Designing a minibinder against NH(3)-dependent NAD(+) synthetase

The target is NH(3)-dependent NAD(+) synthetase from Bacillota, the enzyme that catalyzes the last step of NAD(+) synthesis.

Target sequence: MDYLQNFDAARKIEEITAWIREWFDENGPKASAVVGISGGKDSTIVAALLTRALGKERVVGVLMPDGEQKDIDDSKKVVELLGIKNYVVNIHPAVAGLYEAIGNAKVTDPFSSEDEKTGEDSKNALSKDSMINTPPRIRMATLYAIAQSLPNGGRVANTCNRSEDYVGYSTKYGDAAGDFSPCSDFTVTEMRLIGDALGLPAELIHKTPSDGLSGMSDEDKLGFTYDELDRYIFTGVLEDEDKKKKIDHLHAINLHKLRLMPMYKNNLI

Starting binder, a 76-residue helical protein: SYEEMLELFRYFGFQGMVNADYEEALEIIDEIYEKAMEELDEEGDSEEIEEIRAQFEKIYNAQRQLLEADLEREKQ

A model of the two together, with the target as the first chain:
């Protein structure tokens, strides 16, 4: 029997939208919600919840392709479906500009000395991980730049879910950032139930999760399915011990992404 | 087809919520639901038909609850 048999998606939607209204009443009563529109299920569901909570006039979508955009894609479908104001911001020049600036940077290293020139100038290399995590950070910077430019202010909505956060499948200070998070306590399985209850197109909410960067699905990269992960999160049961160890390891090493910045506590006594 | 009727549910229920056309959306989804149930009743009670019926009922009940809550909020 399914561990979600008592999940009431309509009730959760009512509670989330009430929570969004209350949060904005306290933290930006005239502000717009600003949300990145990737065309994936999570951003689509969050954008729909924001629109239901605040009305389409208080929601601003931001589409952030990395490079050329030739056709209407899933992200265009989302903003058309919602009827919201939107920006289309090609982030490629900003990403390339950052790589070029670092690549050409003068490096002074007082612990390194050379008696003579040994070769040609070479650009500073960025690690593979640095290059993977830079576009999400540029997207978050773009969201905040737009939010702070809106006439009544803006608040950036996080679009993470619980499954991705559990295994650290996000970029710290990139897509893991934001001012508030409507859906970060819902697994992928629960998000699909919410999307169905909202009446969102099945093609948007049931497509295979992907980061859009590698051509691989999330599950291809992780080595387990979201169905397996979500059941494990809720029940503690996963028969494949190798997958269980992998999930537990990913969770442990990525916990720092889910916590406030550690602070030394200055006690007077 | 039943797949097409499900997509009409999704479309009209969702559009009612975002366009604030709650009463009209309720009328439309009630009509689509009634028609779908009549057609499924004519198909019998196979396991496949009962799965389709359950799927319609789940989406319909959720959308109806949301539209009713929105309509009630609008009256205040």
């Amino acid at each position: 029997m399914d561990y979600l048999q008592n999940f009431d998606a309509a009730r959760k939607i009512e509670e989330i939208t009430a929570w969004i209204r209350e949060w904005f009443d306290e933290n930006g009563p005239k502000a717009s919600a600003v949300v990145g529109i990737s065309g994936g299920k999570d951003s689509t569901i969050v954008a729909a919840l924001l629109t239901r909570a605040l009305g389409k006039e208080r929601v601003v979508g931001v589409l952030m392709p990395d490079g050329e955009q030739k056709d209407i894609d899933d992200s265009k479908k989302v903003v058309e479906l919602l009827g919201i104001k939107n920006y289309v911001v090609n982030i490629h020049p900003a990403v390339a500009g950052l790589y070029e600036a670092i690549g050409n940077a003068k490096v002074t290293d007082p612990f390194s000395s050379e008696d003579e020139k040994t070769g040609e100038d070479s650009k500073n290399a960025l690690s593979k991980d640095s290059m993977i995590n830079t576009p999400p950070r540029i997207r978050m910077a773009t969201l905040y730049a737009i939010a702070q430019s809106l006439p009544n202010g803006g608040r950036v909505a996080n679009t993470c879910n619980r499954s991705e956060d559990y295994v650290g499948y996000s970029t710290k200070y990139g897509d893991a950032a934001g001012d508030f998070s409507p859906c970060s306590d819902f697994t992928v399985t629960e998000m699909r139930l919410i999307g169905d209850a909202l009446g969102l197109p099945a093609e948007l909410i049931h497509k295979t999760p992907s980061d859009g960067l590698s051509g691989m699905s999330d599950e291809d990269k992780l080595g387990f399915t979201y169905d397996e992960l979500d059941r494990y999160i809720f029940t503690g049961v996963l028969e494949d011990e190798d997958k269980k160890k992998k999930i537990d390891h990913l969770h442990a090493i990525n916990l720092h992404k889910l916590r406030l910045m550690p602070m030394y506590k200055n006690n007077l006594i | 087809s039943y797949e097409e009727m499900l997509e009409l549910f999704r479309y009209f229920g969702f559009q009612g919520m975002v366009n604030a056309d709650y009463e009209e959306a309720l009328e439309i989804i009630d009509e689509i639901y009634e028609k779908a149930m009549e057609e499924l009743d004519e198909e019998g009670d196979s396991e496949e038909i009962e799965e389709i019926r359950a799927q319609f009922e789940k989406i319909y009940n959720a959308q109806r609850q949301l539209l009713e809550a929105d309509l009630e909020r609008e009256k205040q």

The target site is mostly helical. It offers nonpolar residues such as A10, I13, L81, L82, L193, A197 and L198, a loop running through G199 and L200, and charges including E14, R21, R52, K56 and D196. The binder meets it mainly with helices 1 and 3.

All structures and binding outcomes here are computational estimates, and none has been measured. Each candidate is made from, and compared with, the parent sequence, meaning the best design so far.

We begin with L66Y in binder helix 3, where leucine rests against target A10 and I13. I'd call L66Y a heavy loser for predicted binding. The candidate cannot be placed reliably on the target, so its contacts are unknown. A bulky ring with a polar tip may simply not fit this nonpolar spot. L66 stays.

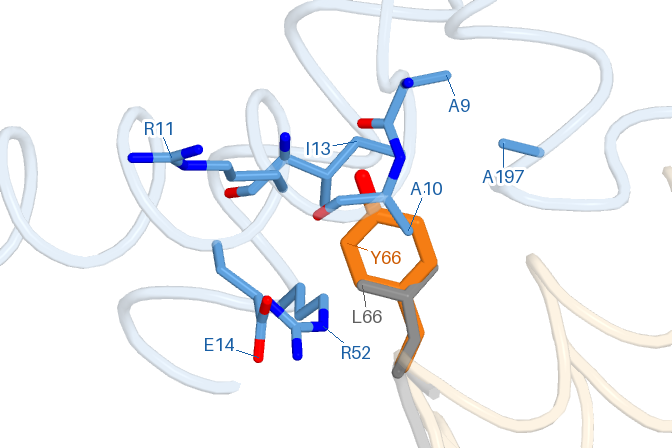
L66Y overlaid on the parent pose, with the old side chain gray, the new one orange, and target residues including A10 and I13 blue. Each close-up shows one of several predicted models, with close polar atoms joined by dashes; only those that persist from model to model count as bonds in the text.

N19L alters a binder loop residue that hydrogen bonds to target K56. The mutation appears detrimental to predicted binding. The model gives no trustworthy arrangement of the complex, but a leucine side chain cannot accept a hydrogen bond from lysine, which plausibly explains the loss. We keep N19.

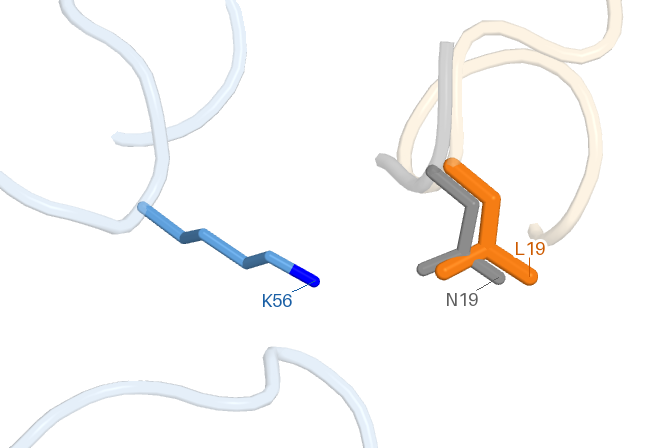
N19L beside target K56.

K58Y replaces a helix 3 lysine that only grazes target L193. Here is the call for K58Y: predicted binding is up. Tyrosine hydrogen bonds to the backbone of L193 and lies against target L193, D196 and A197, while binder R10 gains contact with target A202. The ring probably supplies a broad packing surface that its hydroxyl helps anchor. K58Y joins the parent sequence.

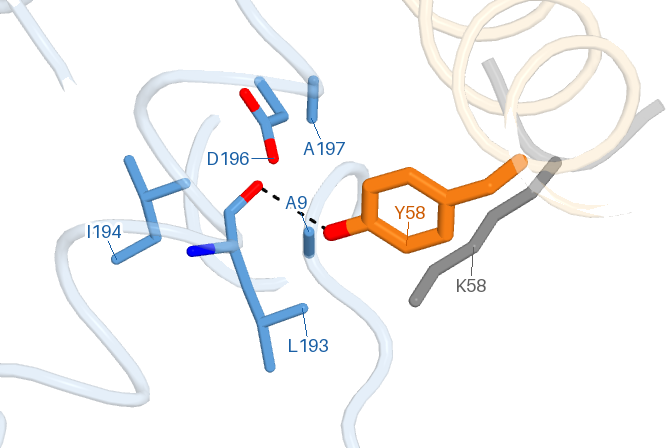
K58Y with target L193, D196 and A197.

A62I enlarges a helix 3 alanine that touches target A197. I'd call A62I a loser for modelled binding. Isoleucine reaches target A10 as well as A197, but contacts shift elsewhere, and the losses include binder Y58's hydrogen bond and binder R10's contact with target A202. The extra bulk may nudge the binder off its seat, so A62 remains.

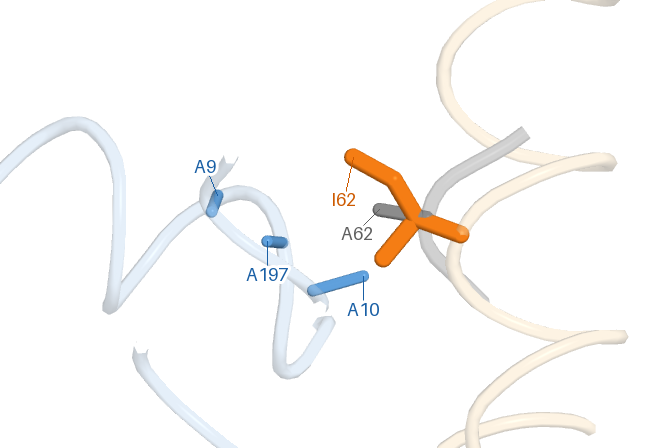
A62I near target A9, A10 and A197.

Q15L+R73Q changes both contacting helices. Binder Q15 hydrogen bonds to the backbone of target L81, and binder R73 sits near the like charges of target R21 and R52. The pair appears harmful to computed binding. L15 has no steady contact, Q73 just brushes R21, and binder F14 loses target A48. Losing the hydrogen bond may outweigh any relief of repulsion, although we cannot separate the mutations. Neither is kept.

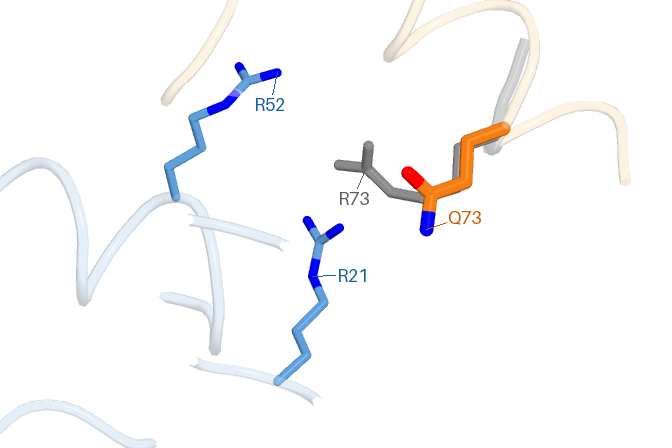
R73Q with target R21 and R52.

M17I puts a branched side chain in helix 1, where methionine leans on target L198. The call for M17I is that predicted binding is flat. Isoleucine touches target R52 instead, perhaps trading one contact for another of similar worth. The parent sequence keeps methionine.

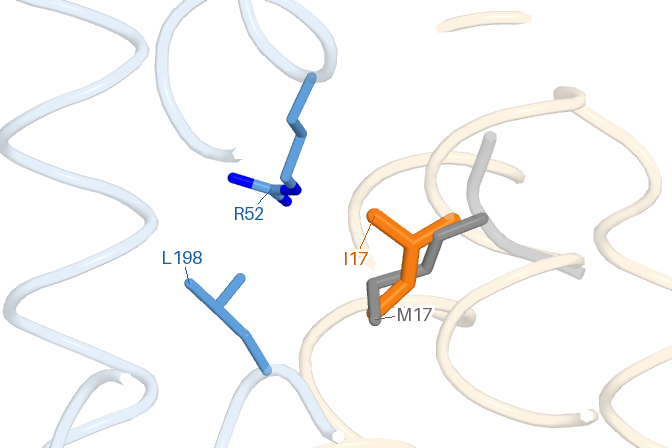
M17I with target R52 and L198.

F14Y adds a hydroxyl to a helix 1 ring nestled among target A48, L81, L82, G199 and L200. I'd expect F14Y to be a loser for binding. Tyrosine keeps these neighbors except A48, and helix 3 contacts rearrange, with binder Q65 losing its hydrogen bond to target E14. This largely nonpolar pocket probably accommodates the added length and polarity poorly. The mutation is dropped.

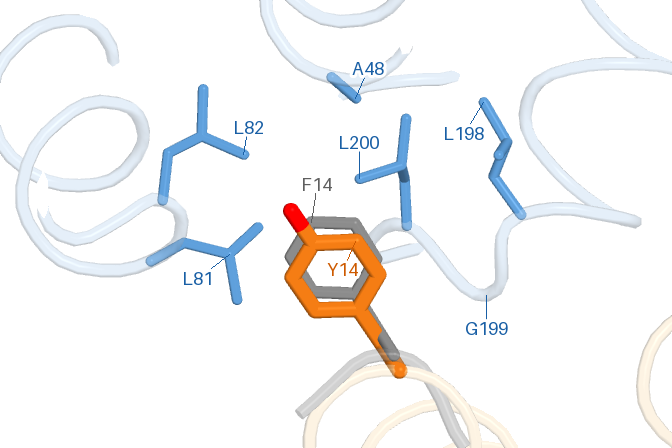
F14Y among target A48, L81, L82, L198, G199 and L200.

V18I lengthens a helix 1 valine that contacts target K56. It appears beneficial to predicted binding. Isoleucine retains K56 and also reaches target T51 and L82. Binder Y11 now meets target L81, and binder F14 takes over the contact with target L198 from M17. The extra carbon likely fills spare room, and V18I is carried forward.

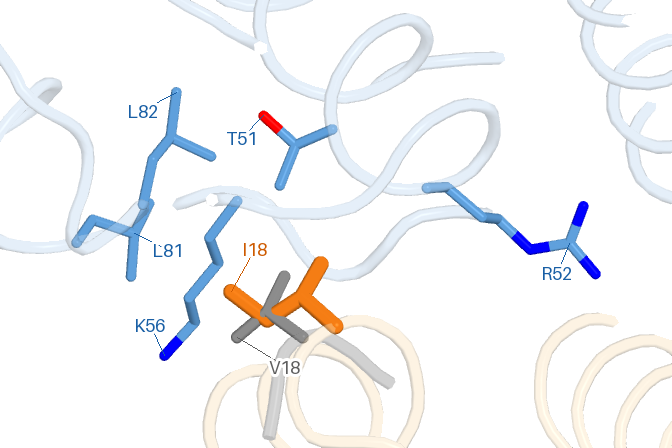
V18I with target T51, K56 and L82.

I52L changes a binder helix 3 residue with no lasting target contact. Here is the call for I52L: computed binding is essentially flat. Leucine also stays clear of the target, which probably explains the indifference. I52 is retained.

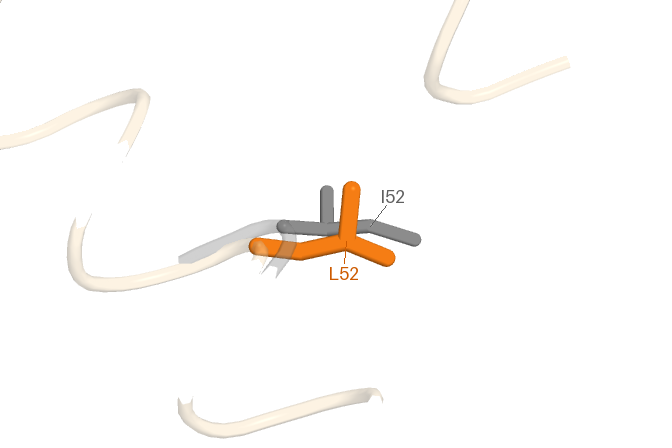
I52L, with no target residue near enough to draw.

F14L+Y22P shrinks the binder residue lying among target A48, L81, L82, L198, G199 and L200, and replaces a helix 2 tyrosine that has no steady target contact. I'd call the pair a winner for predicted binding. L14 keeps only L81, G199 and L200, and P22 remains off the interface. Binder M17 regains target L198 and forms a backbone hydrogen bond to target R52, while binder Q63 bonds to the backbone of target A197. Leucine may let the helices settle better, or proline may stiffen the start of helix 2. Neither can be credited alone, and both enter the parent sequence.

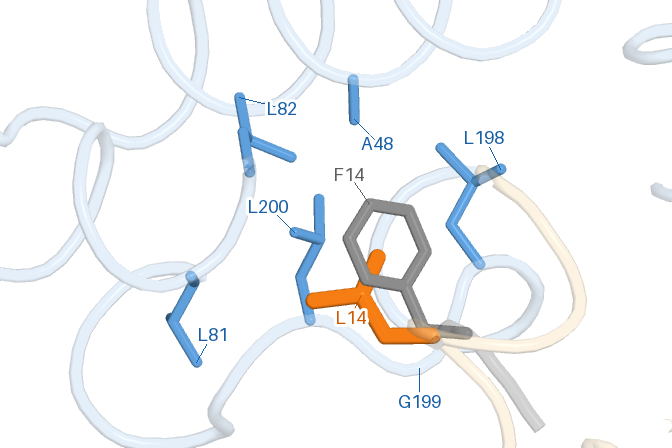
F14L among target A48, L81, L82, L198, G199 and L200.

E7Q removes a helix 1 negative charge close to target E203. It appears inconsequential for predicted binding. Glutamine ends the like-charge pairing but finds no steady partner, and water may already screen the repulsion. E7 stays.

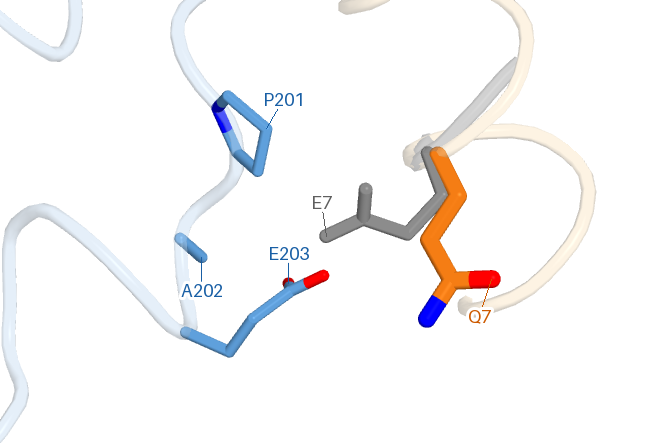
E7Q near target P201, A202 and E203.

L40I alters a helix 2 leucine that does not engage the target. The call for L40I is that modelled binding is about level. Isoleucine makes no stable target contact either, so the interface probably feels little of this conservative swap. It is not adopted.

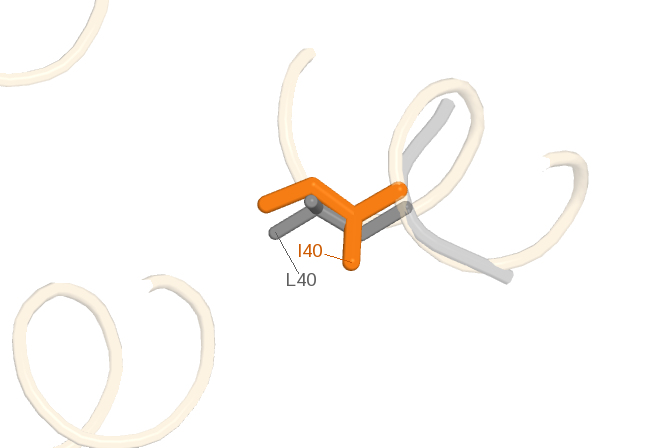
L40I, with no target residue within drawing range.

M17F replaces the binder methionine that touches target L198 and bonds through its backbone to target R52. I'd call M17F a loser for predicted binding, by a wide margin. Phenylalanine still touches L198, but the R52 bond disappears. So do the hydrogen bonds from binder Q15 and Q63, and binder Y58's contact with target A197. Since isoleucine is tolerated in an earlier parent, the likely trouble is a large, rigid ring displacing both helices. M17 stays.

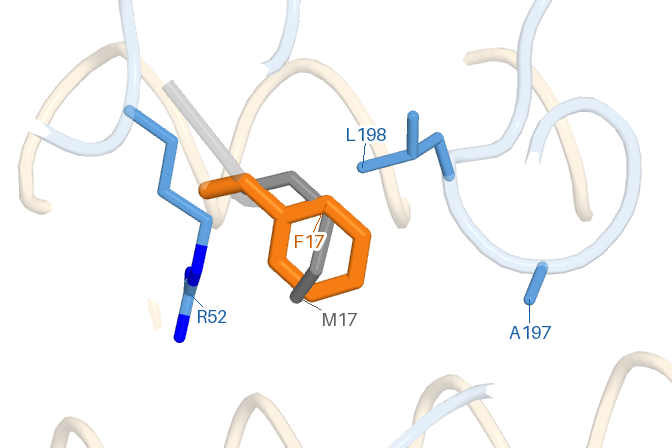
M17F with target R52, A197 and L198.

Y58L removes the binder ring that covers target L193, D196 and A197 and bonds to the L193 backbone. It appears detrimental to predicted binding. Leucine scarcely reaches L193, and binder Q63 loses its hydrogen bond, although binder L14 and I59 pick up target L198 and D196, respectively. With lysine and leucine both trailing tyrosine, this position seems to reward a ring with a hydrogen-bonding tip. Y58 is kept.

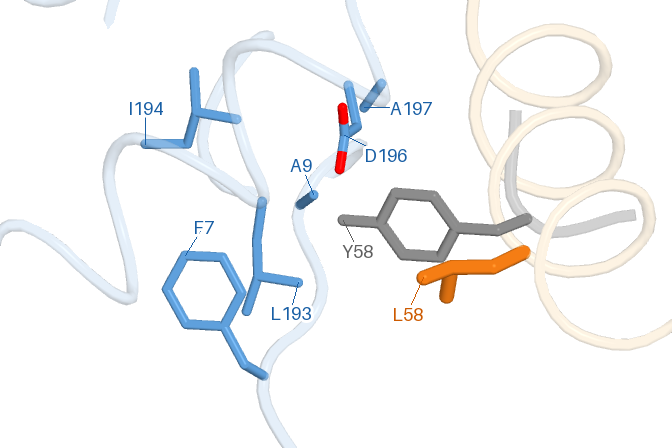
Y58L with target L193, D196 and A197.

The best design overall is F14L+V18I+Y22P+K58Y. It is predicted to bind far better than the start, and its interface is modelled with confidence.

Final sequence: SYEEMLELFRYFGLQGMINADPEEALEIIDEIYEKAMEELDEEGDSEEIEEIRAQFEYIYNAQRQLLEADLEREKQ

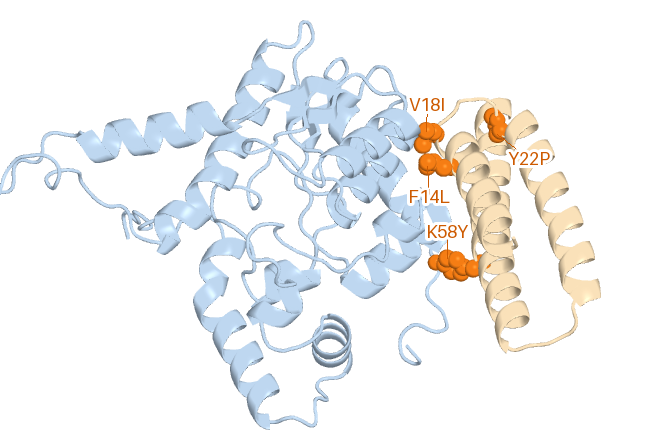
The final complex, with the target pale blue, the binder pale orange, and side chains that differ from the start as orange spheres.

What does this target want from a binder? On helix 1, the predictions favor medium-sized nonpolar side chains: L14 (tested only together with P22) against target L81, G199 and L200, M17 against target L198, and I18 against target T51, K56 and L82. On helix 3, they favor tyrosine at 58 to pack and hydrogen bond at target L193, a small residue at 62, and leucine at 66 against target A10 and I13.

Polar contacts surround this packing. The predictions favor keeping binder N19 for target K56 and, less certainly, binder Q15 for the target L81 backbone. The final model also has a hydrogen bond from binder Q63 to target A197, and salt bridges from binder R10, D70 and R73 to target D196, R52 and E14, respectively, though none of these is tested alone.

Conservative mutations at binder positions 7, 40 and 52 make little predicted difference. The predictions argue against tyrosine at 14, leucine at 19 or 58 and isoleucine at 62, and most strongly against the large rings tried at 17 and 66.